# A minibinder for the strand surface of an ATP synthase epsilon chain

A phenylalanine lies on the strands of this target, its ring flanked by leucines, with charged and polar side chains farther out. The protein is the epsilon chain of ATP synthase from Planctomycetota, and its partner here is an 82-residue minibinder. All structures are modelled, and every verdict on binding is a prediction from scoring those models, not a measurement.

Target sequence: MAKSFRCRLVTPTASVFDEAVAYASIPAWDGLFGVLPGRAPILARMGAGELRVDFPDSSKGEGGSRSYFVEGGFVQMAGEQLTVLAERATPAEQLSATDAQKELDALMARSIPDGAKDRQAQVDRLNRDRQCARQKIALARAQKGI

Starting binder: MKKRYKRYKIRFEDEEVTIDIDEDEDDEFSNEEVRYIIRLIRARKGDGIEIEVEEDIVELTEEEYEEFVKEFNEFLDRLLEN

Here is the predicted structure of the unmutated complex.
């Protein structure tokens, strides 16, 4: 018997996804981690990246996986329910590699002045934003296949 | 076996939602989650809604924590339906 758990993806403005899944890959703040049925309770800060879910084998006939690019927020797991409270969530097939490249180009053109207040924090944020844009480009291009 | 949690009760209109966060999480993380839920409520009910937050420390068994997660998801179901 294939086991599953409820996975729910929510933003402040929408319920984006609510399905039974067999596996979820979560882009937590400090890296990716996987969730299977029976995972011990967890509460973690989200980073930015690909949230991927795998559906139970063949029970839906349209199975496989589904991906979203998520940014920010939190993830909570307990009692066979996984809840992802994202700041933003975009289905991977709706990403535009061209728009994400424009975003990266603008970020690469920025610099933080040597005398800026809290300079290291601003540099760290800029680097995270650059990384986020790069991951968005990569995910968008993966959707095109060939 | 019981574990300690920070319990936040968020009240608005005639409704209340509870959030239980592992006591070991730092205060900044706990405050960010509470603020996220407040933003979610205001997105659905209006920016001017009065919201009251009460904080406590509770001890929960694993079963009681799982019940909290279930009740929280039911709250989301009600809030997001319209």

The binder's first helix lies across that phenylalanine, F74, and reaches the target's P12 loop. Its second helix runs from target P41 toward R6 and R8. Each candidate is made from, and compared with, the template, meaning the best design so far.

## R to L at position 44, N to D at position 73

Binder R44 hydrogen-bonds to the backbone of target P12, while binder N73 touches Q81 and bonds to T83. The candidate is inferior by the score and is dropped. D73 gains a salt bridge to target R8, but L44 holds no steady contact. Leucine's side chain cannot hydrogen-bond, a possible cost, though neither substitution is tested alone.

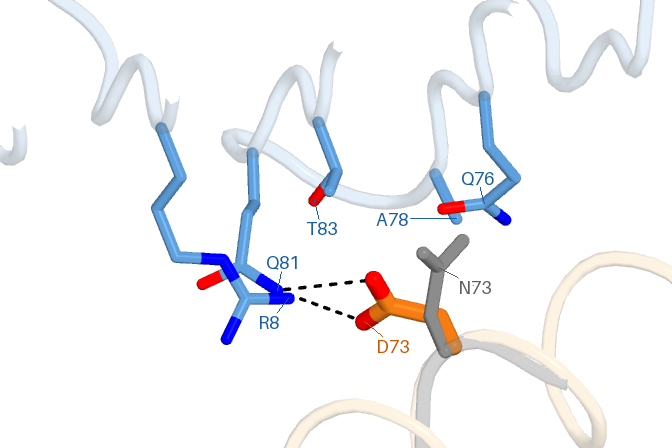
N to D at position 73 near target R8, Q81 and T83, with the old binder laid onto the new pose (old side chain gray, new orange, target blue). Here and below, any dashes link polar atoms that lie close in one sampled model; only those that persist from model to model count as bonds in the text.

## Y to F at position 36, E to I at position 66

Binder Y36 packs against target P12, L85, A86 and E87 and bonds to the V10 and A86 backbone; binder E66 only grazes A78. Predicted affinity is about unchanged, so the template stays. F36 keeps the packing without the hydrogen bonds, and I66 reaches target P41. A loss and a gain may be cancelling.

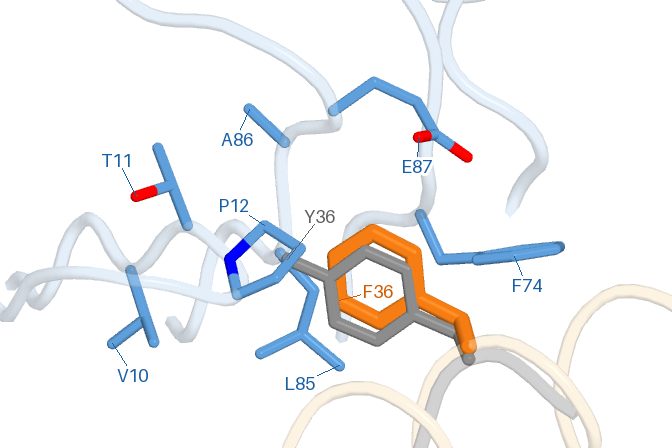
Y to F at position 36, with target V10, P12, L85 and A86.

## E to D at position 32

Binder E32 forms a salt bridge with target R45. The shorter acid is level by the score and is not adopted. D32 has no steady contact, while the second helix gains contacts with target L43 and Q76. The bridge may be worth little, or these gains may offset it.

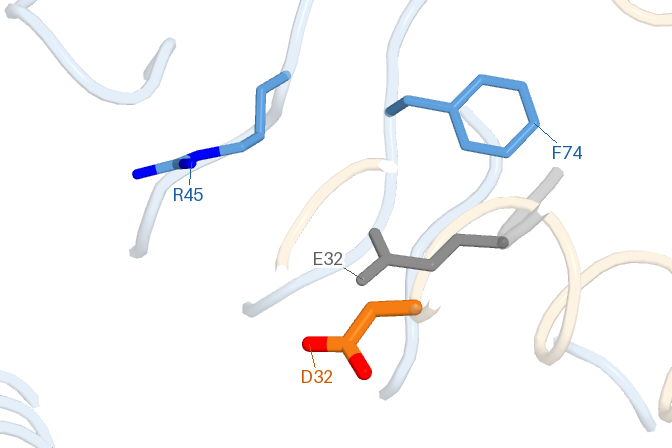
E to D at position 32, beside target R45 and F74.

## E to L at position 33

Binder E33 scarcely reaches target L43 and F74. Leucine is predicted to stabilize the complex and enters the template. It packs against both residues, although a few second-helix contacts lapse. This nonpolar patch probably prefers hydrocarbon to a carboxylate that must shed water to approach.

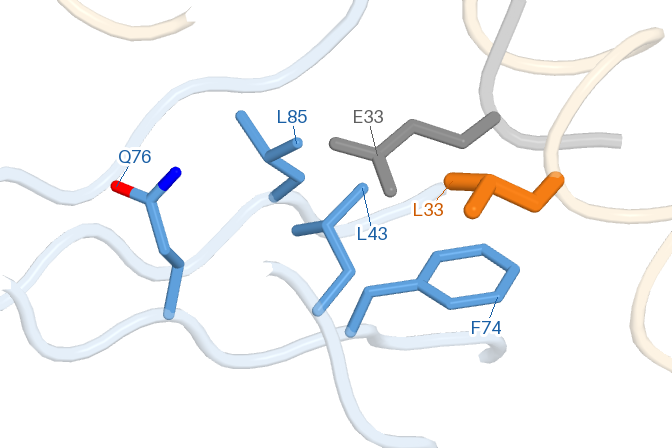
E to L at position 33, facing target L43 and F74.

## Y to N at position 36

In this template, binder Y36 touches target F74 as well as its earlier partners. With asparagine, predicted affinity is lower, and tyrosine stays. N36 retains only the F74 contact, apparently too small to span the surface between target P12 and A86.

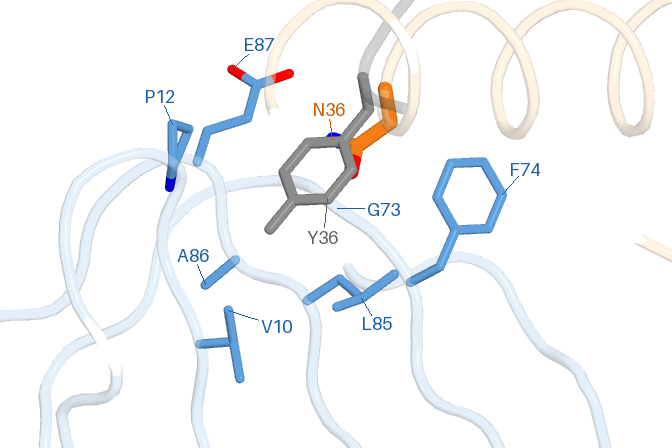
Y to N at position 36, with target P12, F74, L85 and A86.

## F to D at position 29, L to D at position 76

Binder F29 rests on target A44, R45 and F74, while binder L76 brushes R8 and T83. The pair is far inferior by the score and is discarded. The model cannot place this binder reliably, so its contacts are unknown. Trading two hydrophobic side chains for charges could harm the interface, the fold or both.

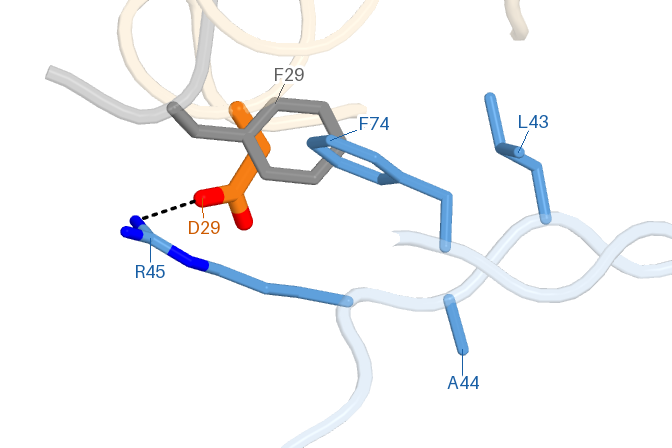
F to D at position 29, with target L43, A44, R45 and F74.

## L to E at position 40

Binder L40 lies against target P12. Glutamate is predicted to destabilize the complex and is not kept. E40 still touches P12, but a proline ring offers its charge no partner, which may explain the loss.

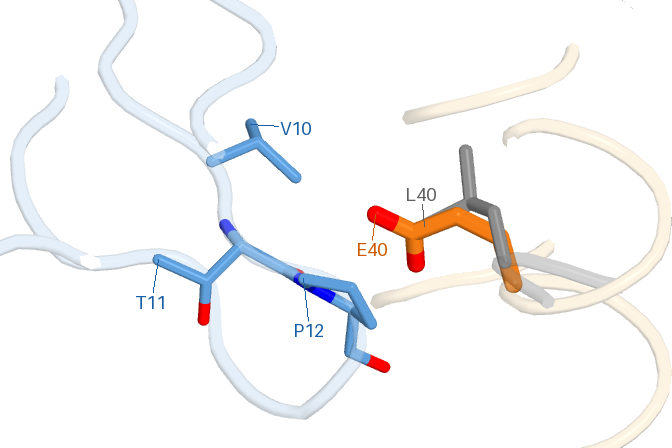
L to E at position 40, beside target P12.

## E to D at position 32, F to Y at position 72

Binder E32 pairs with target R45, and binder F72 makes only glancing contact with Q76. Predicted affinity is higher, and both substitutions join the template. This time D32 keeps the salt bridge, while Y72 packs and hydrogen-bonds with target Q76. The new hydroxyl is a plausible cause, since D32 alone was neutral, but that test used an earlier template.

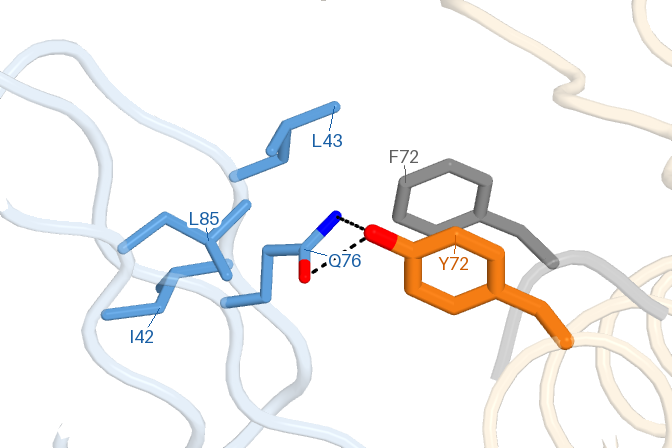
F to Y at position 72, near target L43, Q76 and L85.

## R to Q at position 44, L to F at position 80

Binder R44 bonds to the target's P12 backbone, and binder L80 packs on R8 and V10. Superior by the score, this candidate becomes the template. Q44 bonds to the backbone of target T13, and F80 covers V10, A14 and S15. The amide suits exposed backbone and the ring offers a broad face, but their contributions cannot be separated.

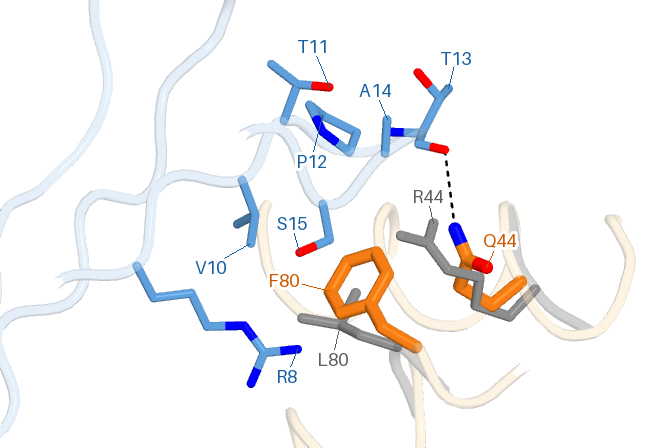
L to F at position 80 and R to Q at position 44, with target V10, P12, T13, A14 and S15.

## V to L at position 69, N to D at position 73

Binder V69 sits against target Q76 and A78, and binder N73 against Q81. These substitutions are predicted to destabilize the complex, and neither is retained. L69 exchanges Q76 for target P41, while D73 adds hydrogen bonds to Q76 and T83. The contacts do not explain the decline.

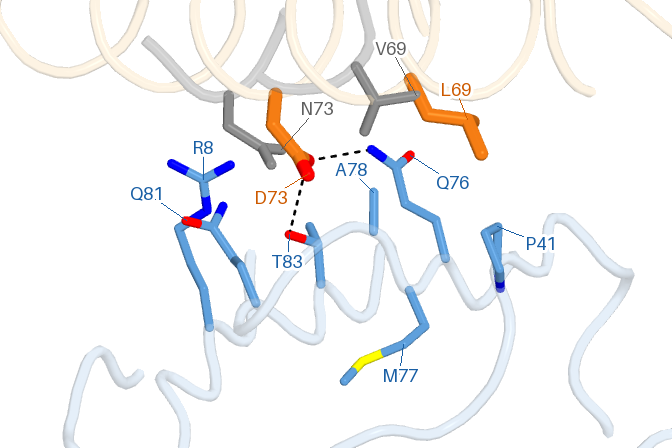
N to D at position 73 and V to L at position 69, with target P41, Q76, A78, Q81 and T83.

## F to E at position 29, N to S at position 73

Binder F29 now covers target L43, A44, R45 and F74, while binder N73 touches Q81. Predicted affinity falls far lower, and the template stands. S73 bonds to target Q81, but E29 touches only R45. The missing ring is the likelier cause, though this pair cannot establish that.

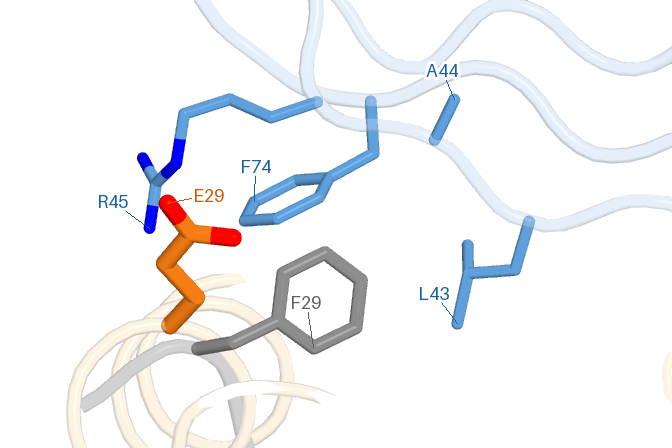
F to E at position 29, with target L43, A44, R45 and F74.

## Q to T at position 44, Y to S at position 65

Binder Q44 bonds to the target's T13 backbone; binder Y65 skims P41, L43 and Q76. The result is inferior by the score and is set aside. Neither new side chain keeps a steady contact, and binder E66 loses touch with target P41. Both replacements may simply be too short.

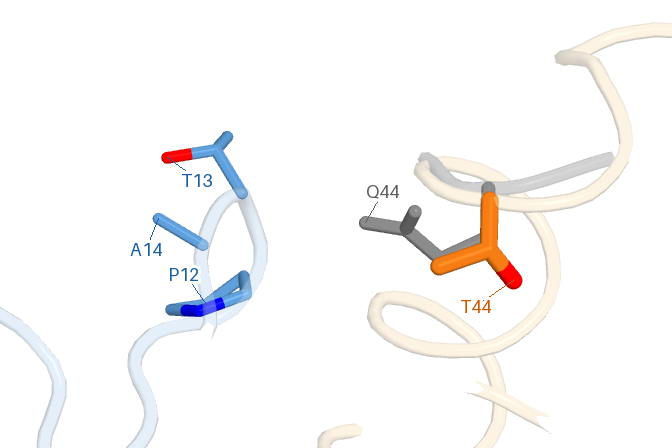
Q to T at position 44, beside target P12, T13 and A14.

## Y to I at position 36

Binder Y36 bonds to the target's V10 and A86 backbone and packs from P12 to E87. Isoleucine gives lower predicted affinity and is rejected. It touches only target L85 and E87. Taken with the asparagine and phenylalanine candidates, this suggests that the position needs an aromatic ring's reach as well as nonpolar character.

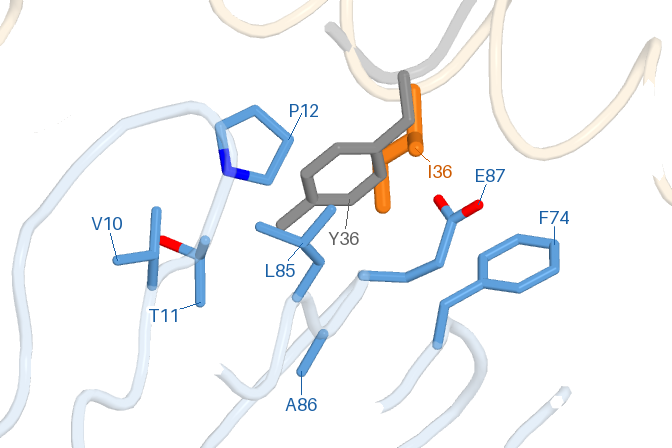
Y to I at position 36, with target V10, P12, L85, A86 and E87.

## D to H at position 32

Binder D32 is salt-bridged to target R45. Histidine is predicted to destabilize the complex, so aspartate remains. H32 hydrogen-bonds to R45 and touches target F74. An acid may suit the arginine's surroundings better, even without a steady bridge.

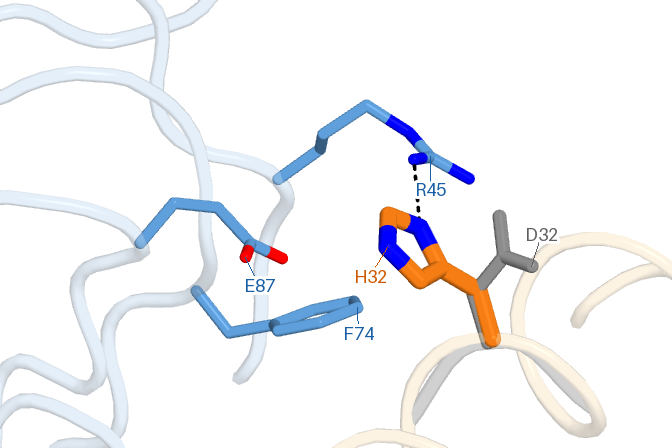
D to H at position 32, near target R45 and F74.

## L to W at position 33, V to R at position 69

Binder L33 packs on target L43 and F74, and binder V69 on Q76 and A78. By the score the candidate is far inferior, and it goes no further. W33 extends to target Q76 and L85, while R69 keeps valine's partners. Crowding or a partly buried charge could outweigh the added contact, and either substitution could be responsible.

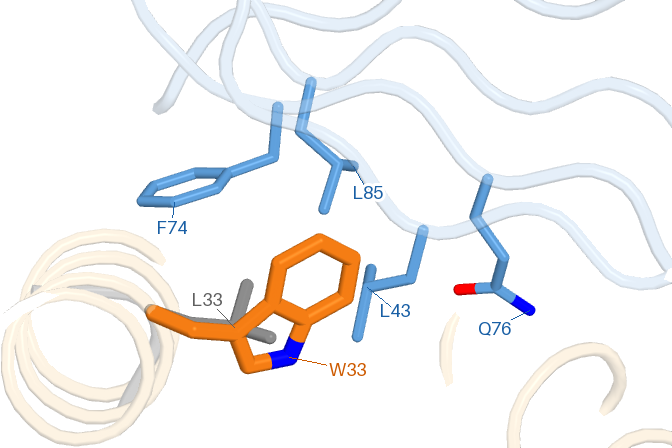
L to W at position 33, with target L43, F74, Q76 and L85.

## F to E at position 29

Binder F29, spanning target L43, A44, R45 and F74, now changes alone. Glutamate is predicted to destabilize the complex severely, and phenylalanine stays. E29 forms a salt bridge with R45 but loses the other partners. An ion pair seems a poor replacement for this packing, consistent with both earlier candidates carrying an acid here.

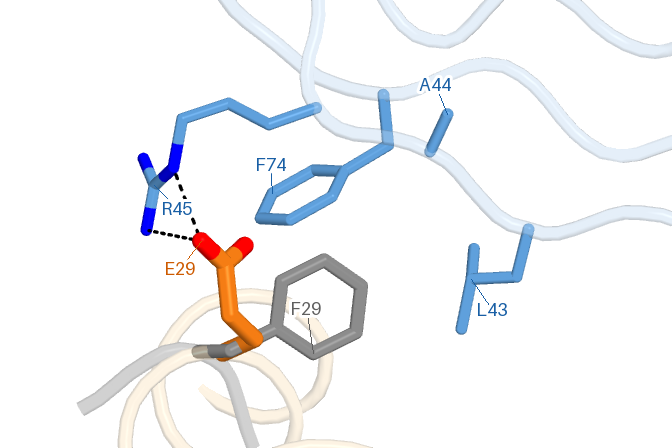
F to E at position 29, alongside target L43, A44, R45 and F74.

## E to I at position 66

Binder E66 touches target P41 in the current template. With isoleucine, predicted affinity is higher, and the substitution is kept. I66 meets the same proline, probably a better match for a nonpolar side chain. Binder Y65 also gains a hydrogen bond to target Q76, as Y72 loses its packing there. The gain hints that I66 earlier masked a cost of removing the Y36 hydroxyl.

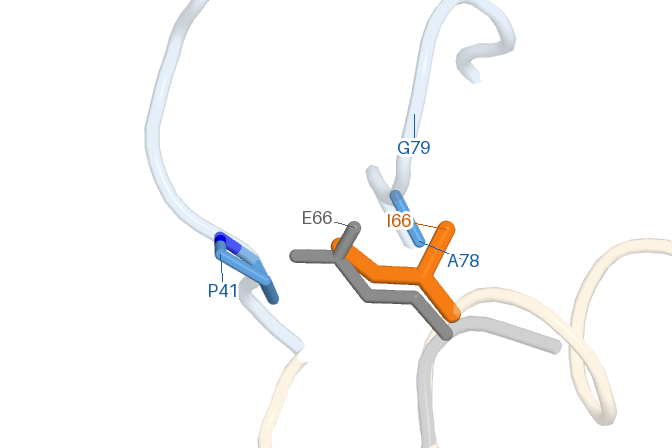
E to I at position 66, near target P41, A78 and G79.

## The resulting design

This last candidate is the best overall, far superior to the start by the score, with a confidently predicted interface. Its new residues are D32, L33, Q44, I66, Y72 and F80.

Final binder: MKKRYKRYKIRFEDEEVTIDIDEDEDDEFSNDLVRYIIRLIRAQKGDGIEIEVEEDIVELTEEEYIEFVKEYNEFLDRLFEN

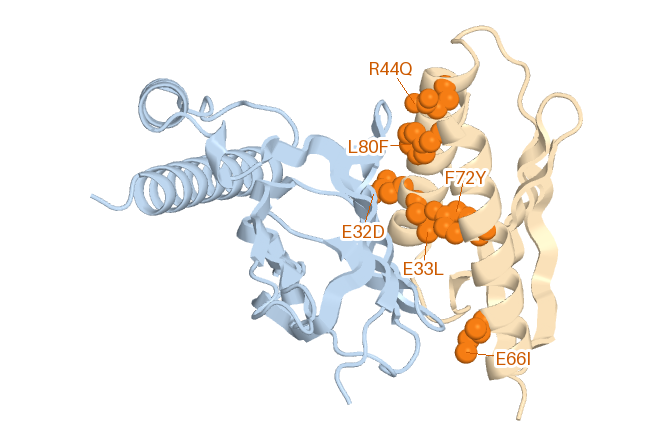
The final complex, with the target pale blue, the binder pale orange and the substituted side chains as orange spheres.

## What the target wants

The predictions favor a nonpolar center: binder F29 and L33 over target L43 and F74, and an aromatic ring at binder position 36 between target P12 and A86, probably best as tyrosine. They also favor hydrophobic side chains at binder positions 40 and 66, by target P12 and P41, and an acid at 32, near R45.

Binder Q44 at the target's loop backbone, Y72 near Q76 and F80 over V10 are supported only in combinations. The salt bridges from binder R39 to target E87 and from binder D77 to target R6 and R8 persist but are untested.

The predictions argue against acids at binder positions 29, 33, 40 and 66, smaller side chains at 36, and enlarging 33 and 69 together. On this surface, an added contact or salt bridge does not by itself raise predicted affinity.